Fitting a minibinder to a bacterial DUF4251 protein

A surface that mixes aromatic rings, acidic side chains and exposed backbone poses a chemical problem: a binder must cover the greasy parts without leaving buried polar groups short of partners. The site considered here, on a bacterial DUF4251 domain-containing protein, is such a surface, built largely from loops.

The target sequence is: MKKLIVLLTLITGFCRAQTRNMTHTFNFSSSHHQFYLEDKEAKGDTGSPNFWTDEAVTSMLAMELGIIGISTYSYGSVKGEITVLQNPVKDIDYSLYDYVAEGGIDISSGELQVVDCFSTGVKLSIKVTPGKYMIRVYGSNFSSVEDFDLENDSDNDYYKIEIWPDDNMERKILKQFKGFY

The starting minibinder, 71 residues long, is: NEELKEKIEELIKEVRKEIKKLKKEEDTEENKEKIKKLKGALYILSRAIQFGPKSDSLYERGKNTFESVIN

Backbone model:
């Protein structure tokens, strides 16, 4: 009994470790309802008029060659994960998510970084093959956010992110969140 | 653009104040819709805080949304 339980635990742990070798979690404080995915050597300007355009604001996703801006429903609680895939997931259960969108990023340095609104530090660093990637953002649990304009310990909105190699850099909204408008 | 930054921060403060006021009032569908619009204004103004040439446009959009609720 005990040896079998230990063996099943080790097998389960091994499978989880293999999955987590491709999946990277993050949990940090940002501010102003935003965080960023950046190529390490990106030189873009998130204050540029071409970054948070009216369309990007409505889409909750802003794009530049090496930078993606992601809007969060919570003020500053940023919890989620990034999974590096070879191919996109084709079947999406939209009932699980409040928001689903896609965008493109050029990771020419081969290092993808997750950073907070004011870039106070790199929160996650992922090495990938240099090149162009599509990303897909799945936002969920927006109902957990109690106070929109302050960070709260109870905020538990979650941002699942998938990335895969793709030359298509087009922004797409697969499920629009309508709670702002 | 320190003047614009100050205007954005002041407007964020005013929007937060109005949300607090509405939350103390009766929980009507009208007040829920007002709060939703004010949260939209905060979201827009949060983008303006990144500062750049587009910040004036985002500031005016947030301001117009706020004014549409209080007037």
């Amino acid at each position: 009994m005990k040896k079998l339980i230990v063996l099943l635990t080790l097998i389960t742990g091994f499978c989880r470790a293999q999955t987590r070798n491709m999946t990277h979690t993050f949990n940090f404080s940002s501010s102003h309802h935003q965080f960023y995915l950046e190529d390490k050597e990106a030189k873009g300007d998130t204050g540029s008029p071409n970054f948070w355009t009216d369309e990007a604001v409505t889409s909750m996703l802003a794009m530049e060659l090496g930078i993606i801006g992601i809007s969060t429903y919570s003020y500053g609680s940023v919890k989620g994960e990034i999974t590096v895939l070879q191919n996109p997931v084709k079947d999406i259960d939209y009932s699980l998510y409040d928001y689903v969108a896609e965008g493109g990023i050029d990771i020419s340095s081969g290092e993808l970084q997750v950073v907070d609104c004011f870039s106070t530090g790199v929160k996650l660093s992922i090495k990938v093959t240099p090149g162009k990637y599509m990303i897909r953002v799945y936002g969920s649990n927006f109902s957990s956010v109690e106070d929109f304009d302050l960070e709260n310990d109870s905020d538990n909105d979650y941002y699942k992110i998938e990335i895969w190699p793709d030359d298509n850099m087009e922004r797409k909204i697969l499920k629009q969140f309508k709670g702002f408008y | 653009n320190e003047e614009l930054k100050e205007k954005i921060e002041e407007l964020i403060k005013e929007v937060r104040k109005e949300i607090k006021k509405l939350k103390k009032e009766e929980d009507t569908e009208e007040n829920k819709e007002k709060i939703k619009k004010l949260k939209g204004a905060l979201y827009i103004l949060s983008r303006a805080i990144q500062f750049g040439p587009k910040s004036d446009s985002l500031y005016e959009r947030g301001k117009n949304t706020f004014e549409s609720v209080i007037n």

All structures and binding outcomes here come from computed predictions, not measurements. Each variant is compared with the working design, the best one so far, and replaces it only by doing better. Target residues are marked as such; all others belong to the binder.

Does the variant with Y43→G and I49→Q bind less well than the starting design? Yes, it is predicted to. Both positions lie in helix 2. Y43 rests against target V57, S71 and F180 and hydrogen-bonds to the first two, while I49 leans on target H32. Glycine removes the ring and glutamine makes a nonpolar side chain polar, so either could be responsible.

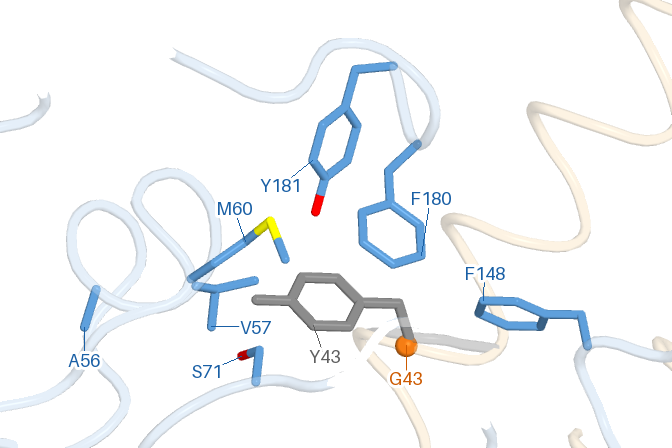
Y43→G is laid onto the earlier pose near target V57, S71 and F180, with the old residue gray, the new orange and the target blue. These views use one predicted model apiece and draw its polar contacts as dashes; the discussion ignores those that don't recur across predictions.

Would R47→L with L58→F make the binder better? Probably, yes. In helix 2, R47 hydrogen-bonds to target H32, H33 and S71; leucine gives up those bonds and lies against target W52 and V57. From helix 3, F58 presses on the same pair, which L58 only grazes. Better nonpolar cover may explain the gain, though neither substitution is tested alone. Both enter the working design.

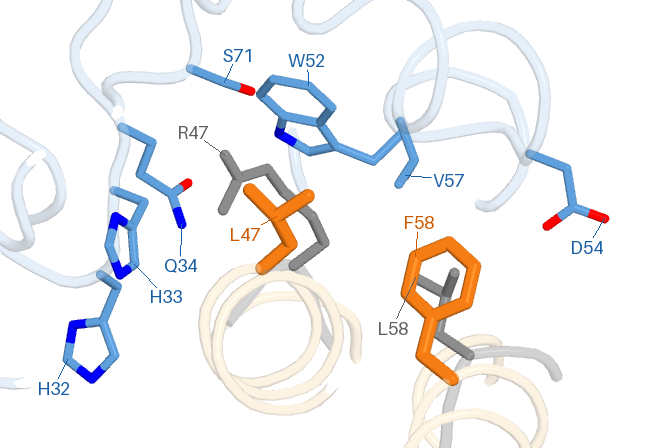
R47→L and L58→F are shown with target H33, W52 and V57.

Does K39→A help or hurt? It hurts predicted binding. K39, in helix 2, lies against target F148. Lysine's long hydrocarbon stem can cover an aromatic ring, and alanine is probably too short to do so.

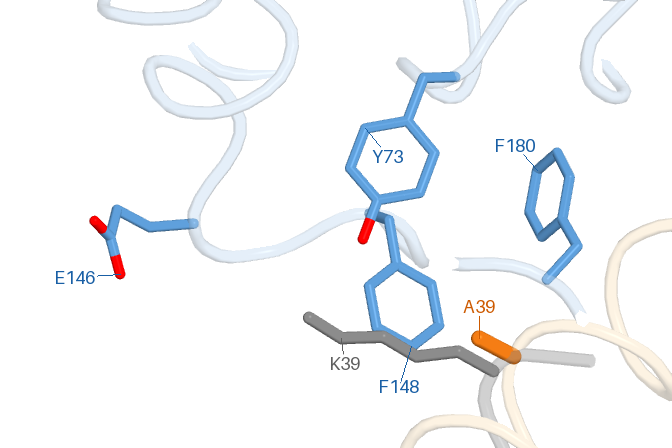
K39→A is shown with target Y73 and F148.

Does the Y43→L variant bind less well than the working design? Yes, weaker binding is expected. Leucine is hydrophobic but lacks both the flat ring and the hydroxyl that bonds to target S71 and the backbone of target V57. The variant cannot be placed reliably on the target, but its result suggests that greasiness alone is not enough here.

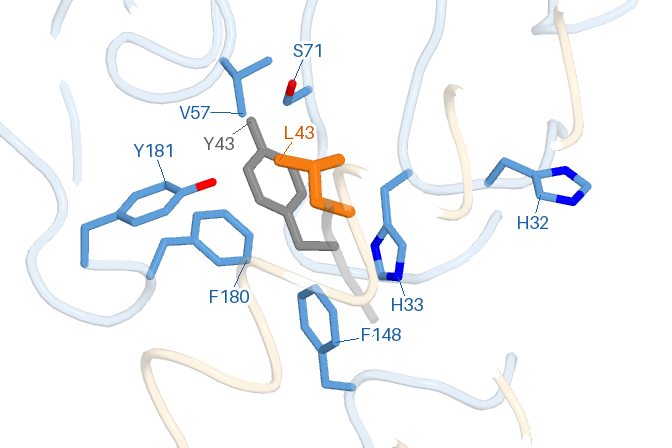
Y43→L appears among target V57, S71 and F180.

Would G40→F with R61→H make the binder better? Probably not; it looks about the same. G40, in helix 2, hardly reaches target F180, whereas phenylalanine meets target V57, F180 and Y181. However, histidine in helix 3 loses R61's salt bridge to target D54, and K36 stops resting on target F180 and Y181. Gains and losses may cancel, and neither substitution is kept.

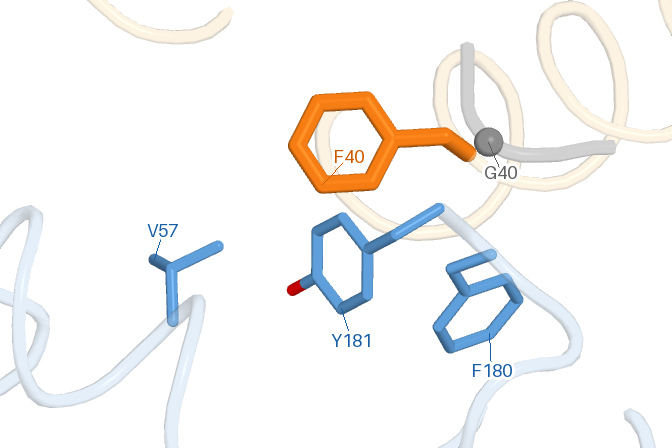
G40→F is shown with target V57, F180 and Y181.

Does pairing K23→R with G40→E help or hurt? In the prediction, it hurts. K23, in helix 1, bonds to the backbone of target E146 and forms a salt bridge with target D147. Arginine keeps the charge but changes its geometry, while glutamate puts an acid near the ring of target F180. Either could be the cost.

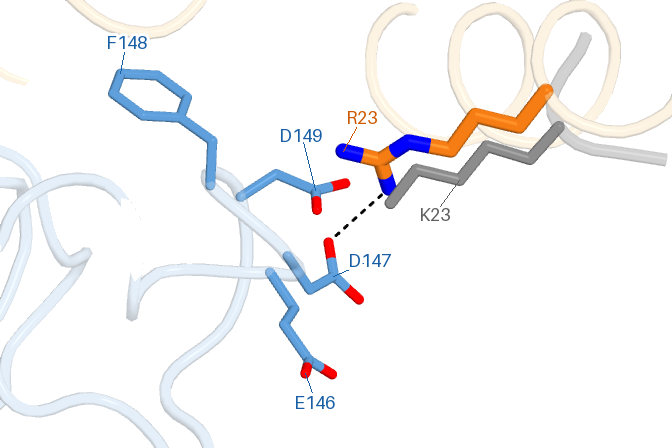
K23→R appears beside target E146 and D147.

Does the variant with R16→E, Y43→T and L47→V bind less well than the working design? Yes, predicted binding is far weaker. R16, in helix 1, bonds to the backbone of target D149, whose charge would probably repel glutamate. Threonine and valine also shorten two side chains that rest on target V57. These effects cannot be separated.

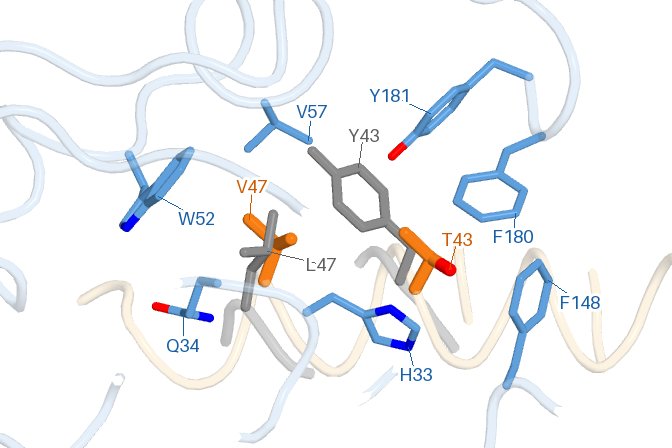
Y43→T and L47→V are shown with target W52, V57 and F180.

Would Q50→K make the binder better? Probably, yes. Q50, in helix 2, hydrogen-bonds to target Y36. Lysine instead bonds to target T46 and the backbone of target C117, and lies along target C117 and F118. Its longer reach seems useful in this setting, and K50 joins the working design.

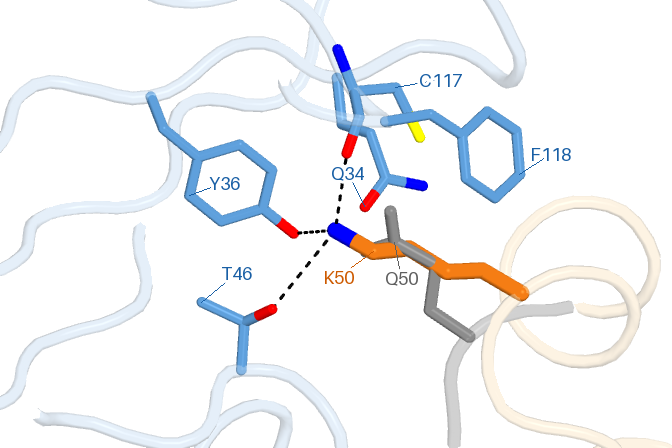
Q50→K appears among target Y36, T46, C117 and F118.

Does R16→E with K50→Q help or hurt? It is predicted to hurt badly. Glutamine undoes the preceding gain, and glutamate replaces R16's salt bridge to target D149 with a pair of like charges. Both variants carrying E16 fare very poorly, which casts suspicion on the charge reversal without isolating it.

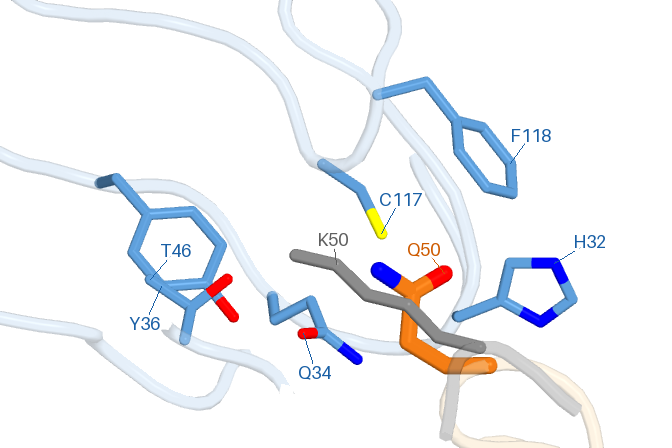
K50→Q is shown with target T46, C117 and F118.

Does the variant with I49→L and F58→Y bind less well than the working design? Yes, much less well, by prediction. Leucine moves the branch point of the side chain touching target H32, and tyrosine adds a hydroxyl to the ring against target W52 and V57. Poor fit or a buried hydroxyl is plausible, but there is no dependable pose to explain so large a drop.

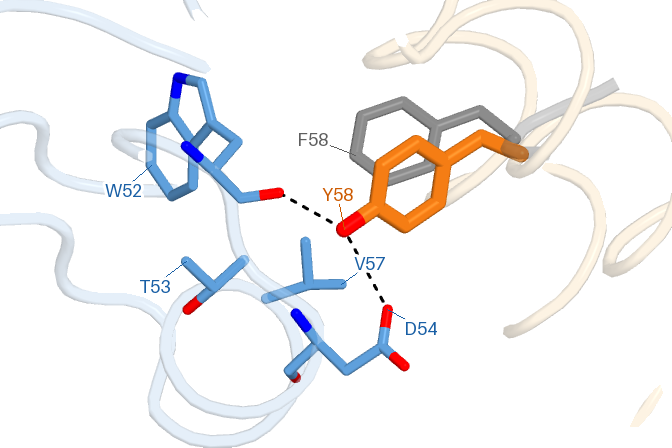
F58→Y appears beside target W52 and V57.

Would K36→R, L42→Y and I49→L make the binder better? Probably not; it looks far worse. All lie in helix 2. K36 bonds to the backbone of target K178 and Y181, and L42 fits against target F148 and D149, so bulkier replacements may crowd both spots. L49 recurs in a poor variant, though again in company.

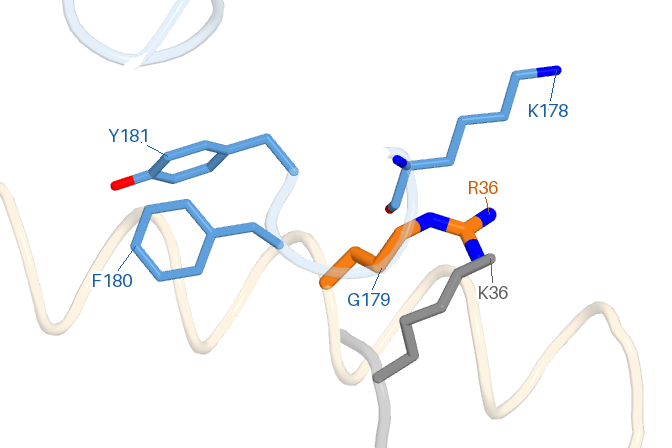
K36→R is shown with target K178, F180 and Y181.

Does F51→E with F58→L help or hurt? It helps predicted binding greatly. F51, in the loop after helix 2, covers target T46, G47 and W52, whereas glutamate only brushes target G47. L58 keeps target V57 but leaves target W52. These losses do not explain the gain, but the binder may settle differently: E9 now bonds to target H32, and S46 and L47 engage target Q34, while K23 and K39 lose bonds to target E146 and Y73. Both substitutions are carried forward.

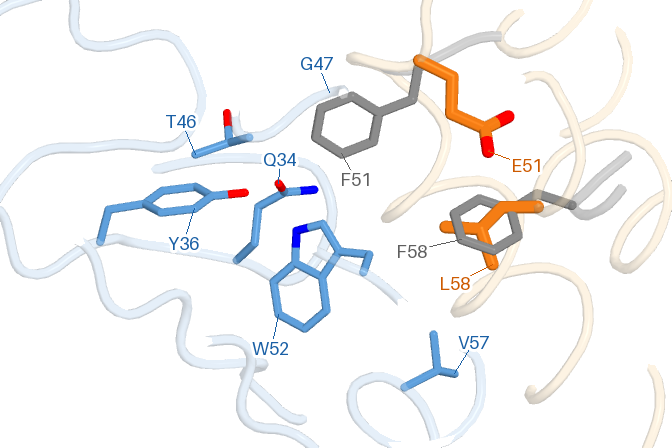
F51→E and F58→L appear with target G47, W52 and V57.

Does the variant with Y43→G and S55→L bind less well than the working design? Yes, far weaker binding is computed. Glycine strips away the tyrosine's hydrogen bonds and its contacts with target H33, V57, S71, F180 and Y181. That probably matters, given the Y43→L result, although enlarging loop residue S55 beside target P49 may contribute.

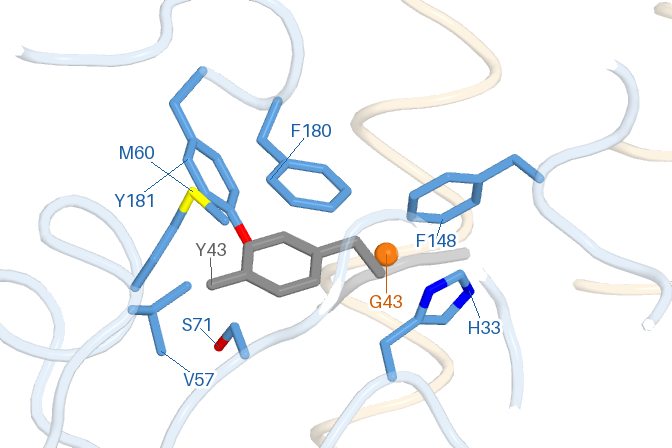
Y43→G is shown among target H33, V57, S71 and F180.

Would I49→V with E51→L make the binder better? Probably not; it looks worse. Valine touches target H32 and F118 as isoleucine does, position 51 still only skims target G47, and R16 even gains a bond to the backbone of target D149. The contacts leave this decline unexplained.

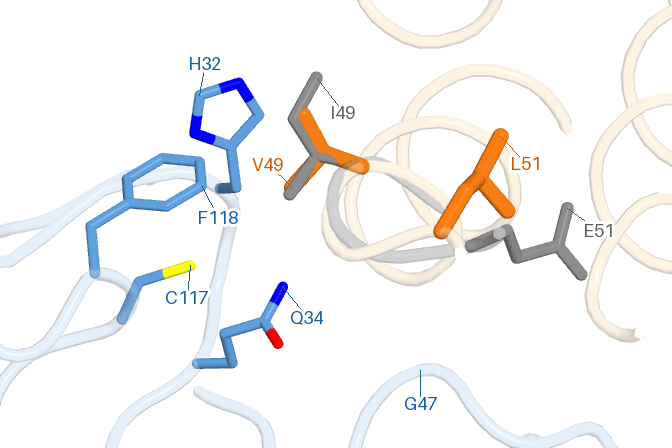
I49→V and E51→L appear with target H32, G47 and F118.

Does E9→Y with I44→T help or hurt? It is expected to hurt. Tyrosine in helix 1 loses E9's hydrogen bond to target H32. Position 44, in helix 2, scarcely meets target V57 and Y181 either way, though threonine may support the helix less well. Either change could outweigh R61's new contacts with target D54 and V57.

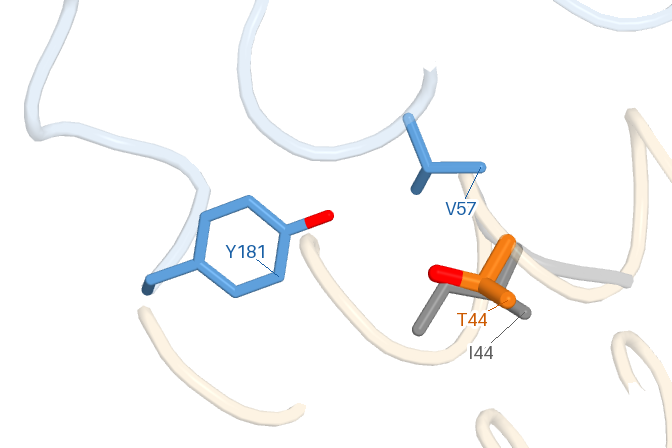
I44→T is shown with target V57 and Y181.

Does the variant with S46→N, L47→M and K50→Q bind less well than the working design? No, it is predicted to bind better. N46 keeps serine's contacts with target H32, H33 and Q34, and flexible methionine adds target H33 to leucine's partners. Q50 leaves target F118 but retains the bonds to target T46 and C117, adds one to target Q34, and nestles against target Y36 and W52. Since lysine beats glutamine earlier, the better choice may depend on its neighbours. All three substitutions are kept and share the credit.

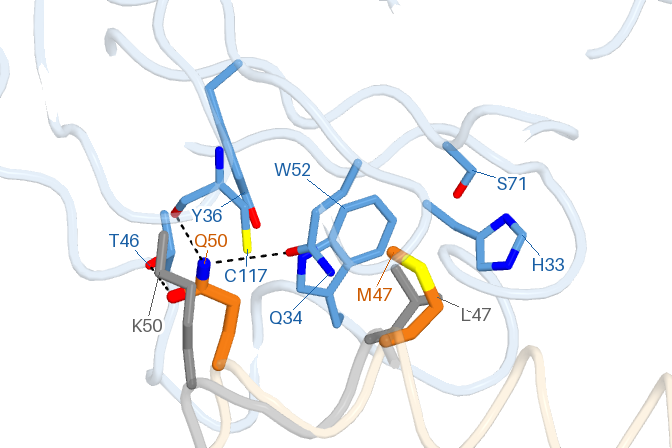
K50→Q and L47→M appear among target H33, Q34, Y36 and W52.

Would Y43→Q with Q50→K make the binder better? Probably not; it looks much worse. Glutamine at 43 can hydrogen-bond but has no ring to set against target V57, F180 and Y181. Lysine may also disturb Q50's network with target Q34, T46 and C117. With no trustworthy pose, both remain suspects.

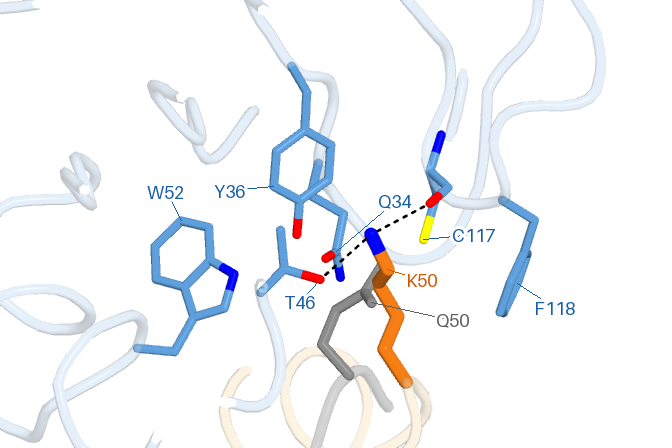
Q50→K is shown with target Q34, T46 and C117.

The best design overall is the variant that introduces N46, M47 and Q50 together. It differs from the start by S46→N, R47→M and F51→E, and is predicted to bind far better, with a confidently modelled interface.

Its sequence is: NEELKEKIEELIKEVRKEIKKLKKEEDTEENKEKIKKLKGALYILNMAIQEGPKSDSLYERGKNTFESVIN

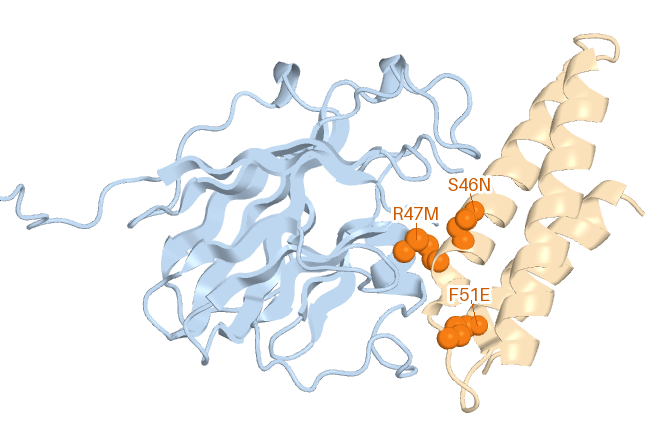
The final complex has the target pale blue and the binder pale orange, with side chains that differ from the start as orange spheres.

The predictions favor an interface carried by helix 2. Position 43 wants tyrosine, with its ring against target V57 and F180 and its hydroxyl bonded to target S71, and position 39 prefers a long side chain against target F148. The best designs set uncharged leucine or methionine at 47 against target W52 and V57, keep isoleucine at 49 and have glutamate at 51. Position 50 suits a hydrogen-bond donor that reaches target T46 and C117: lysine in one setting, glutamine alongside N46 and M47.

Around this core, the favored design keeps E9 at target H32, R16 at target D149, K36 at target Y181, L42 at target F148 and R61 at target D54. The clearest things to avoid are replacing Y43 and trimming K39. An acid at 16, leucine at 49 and tyrosine at 58 also look risky, though each appears only in combination with other substitutions.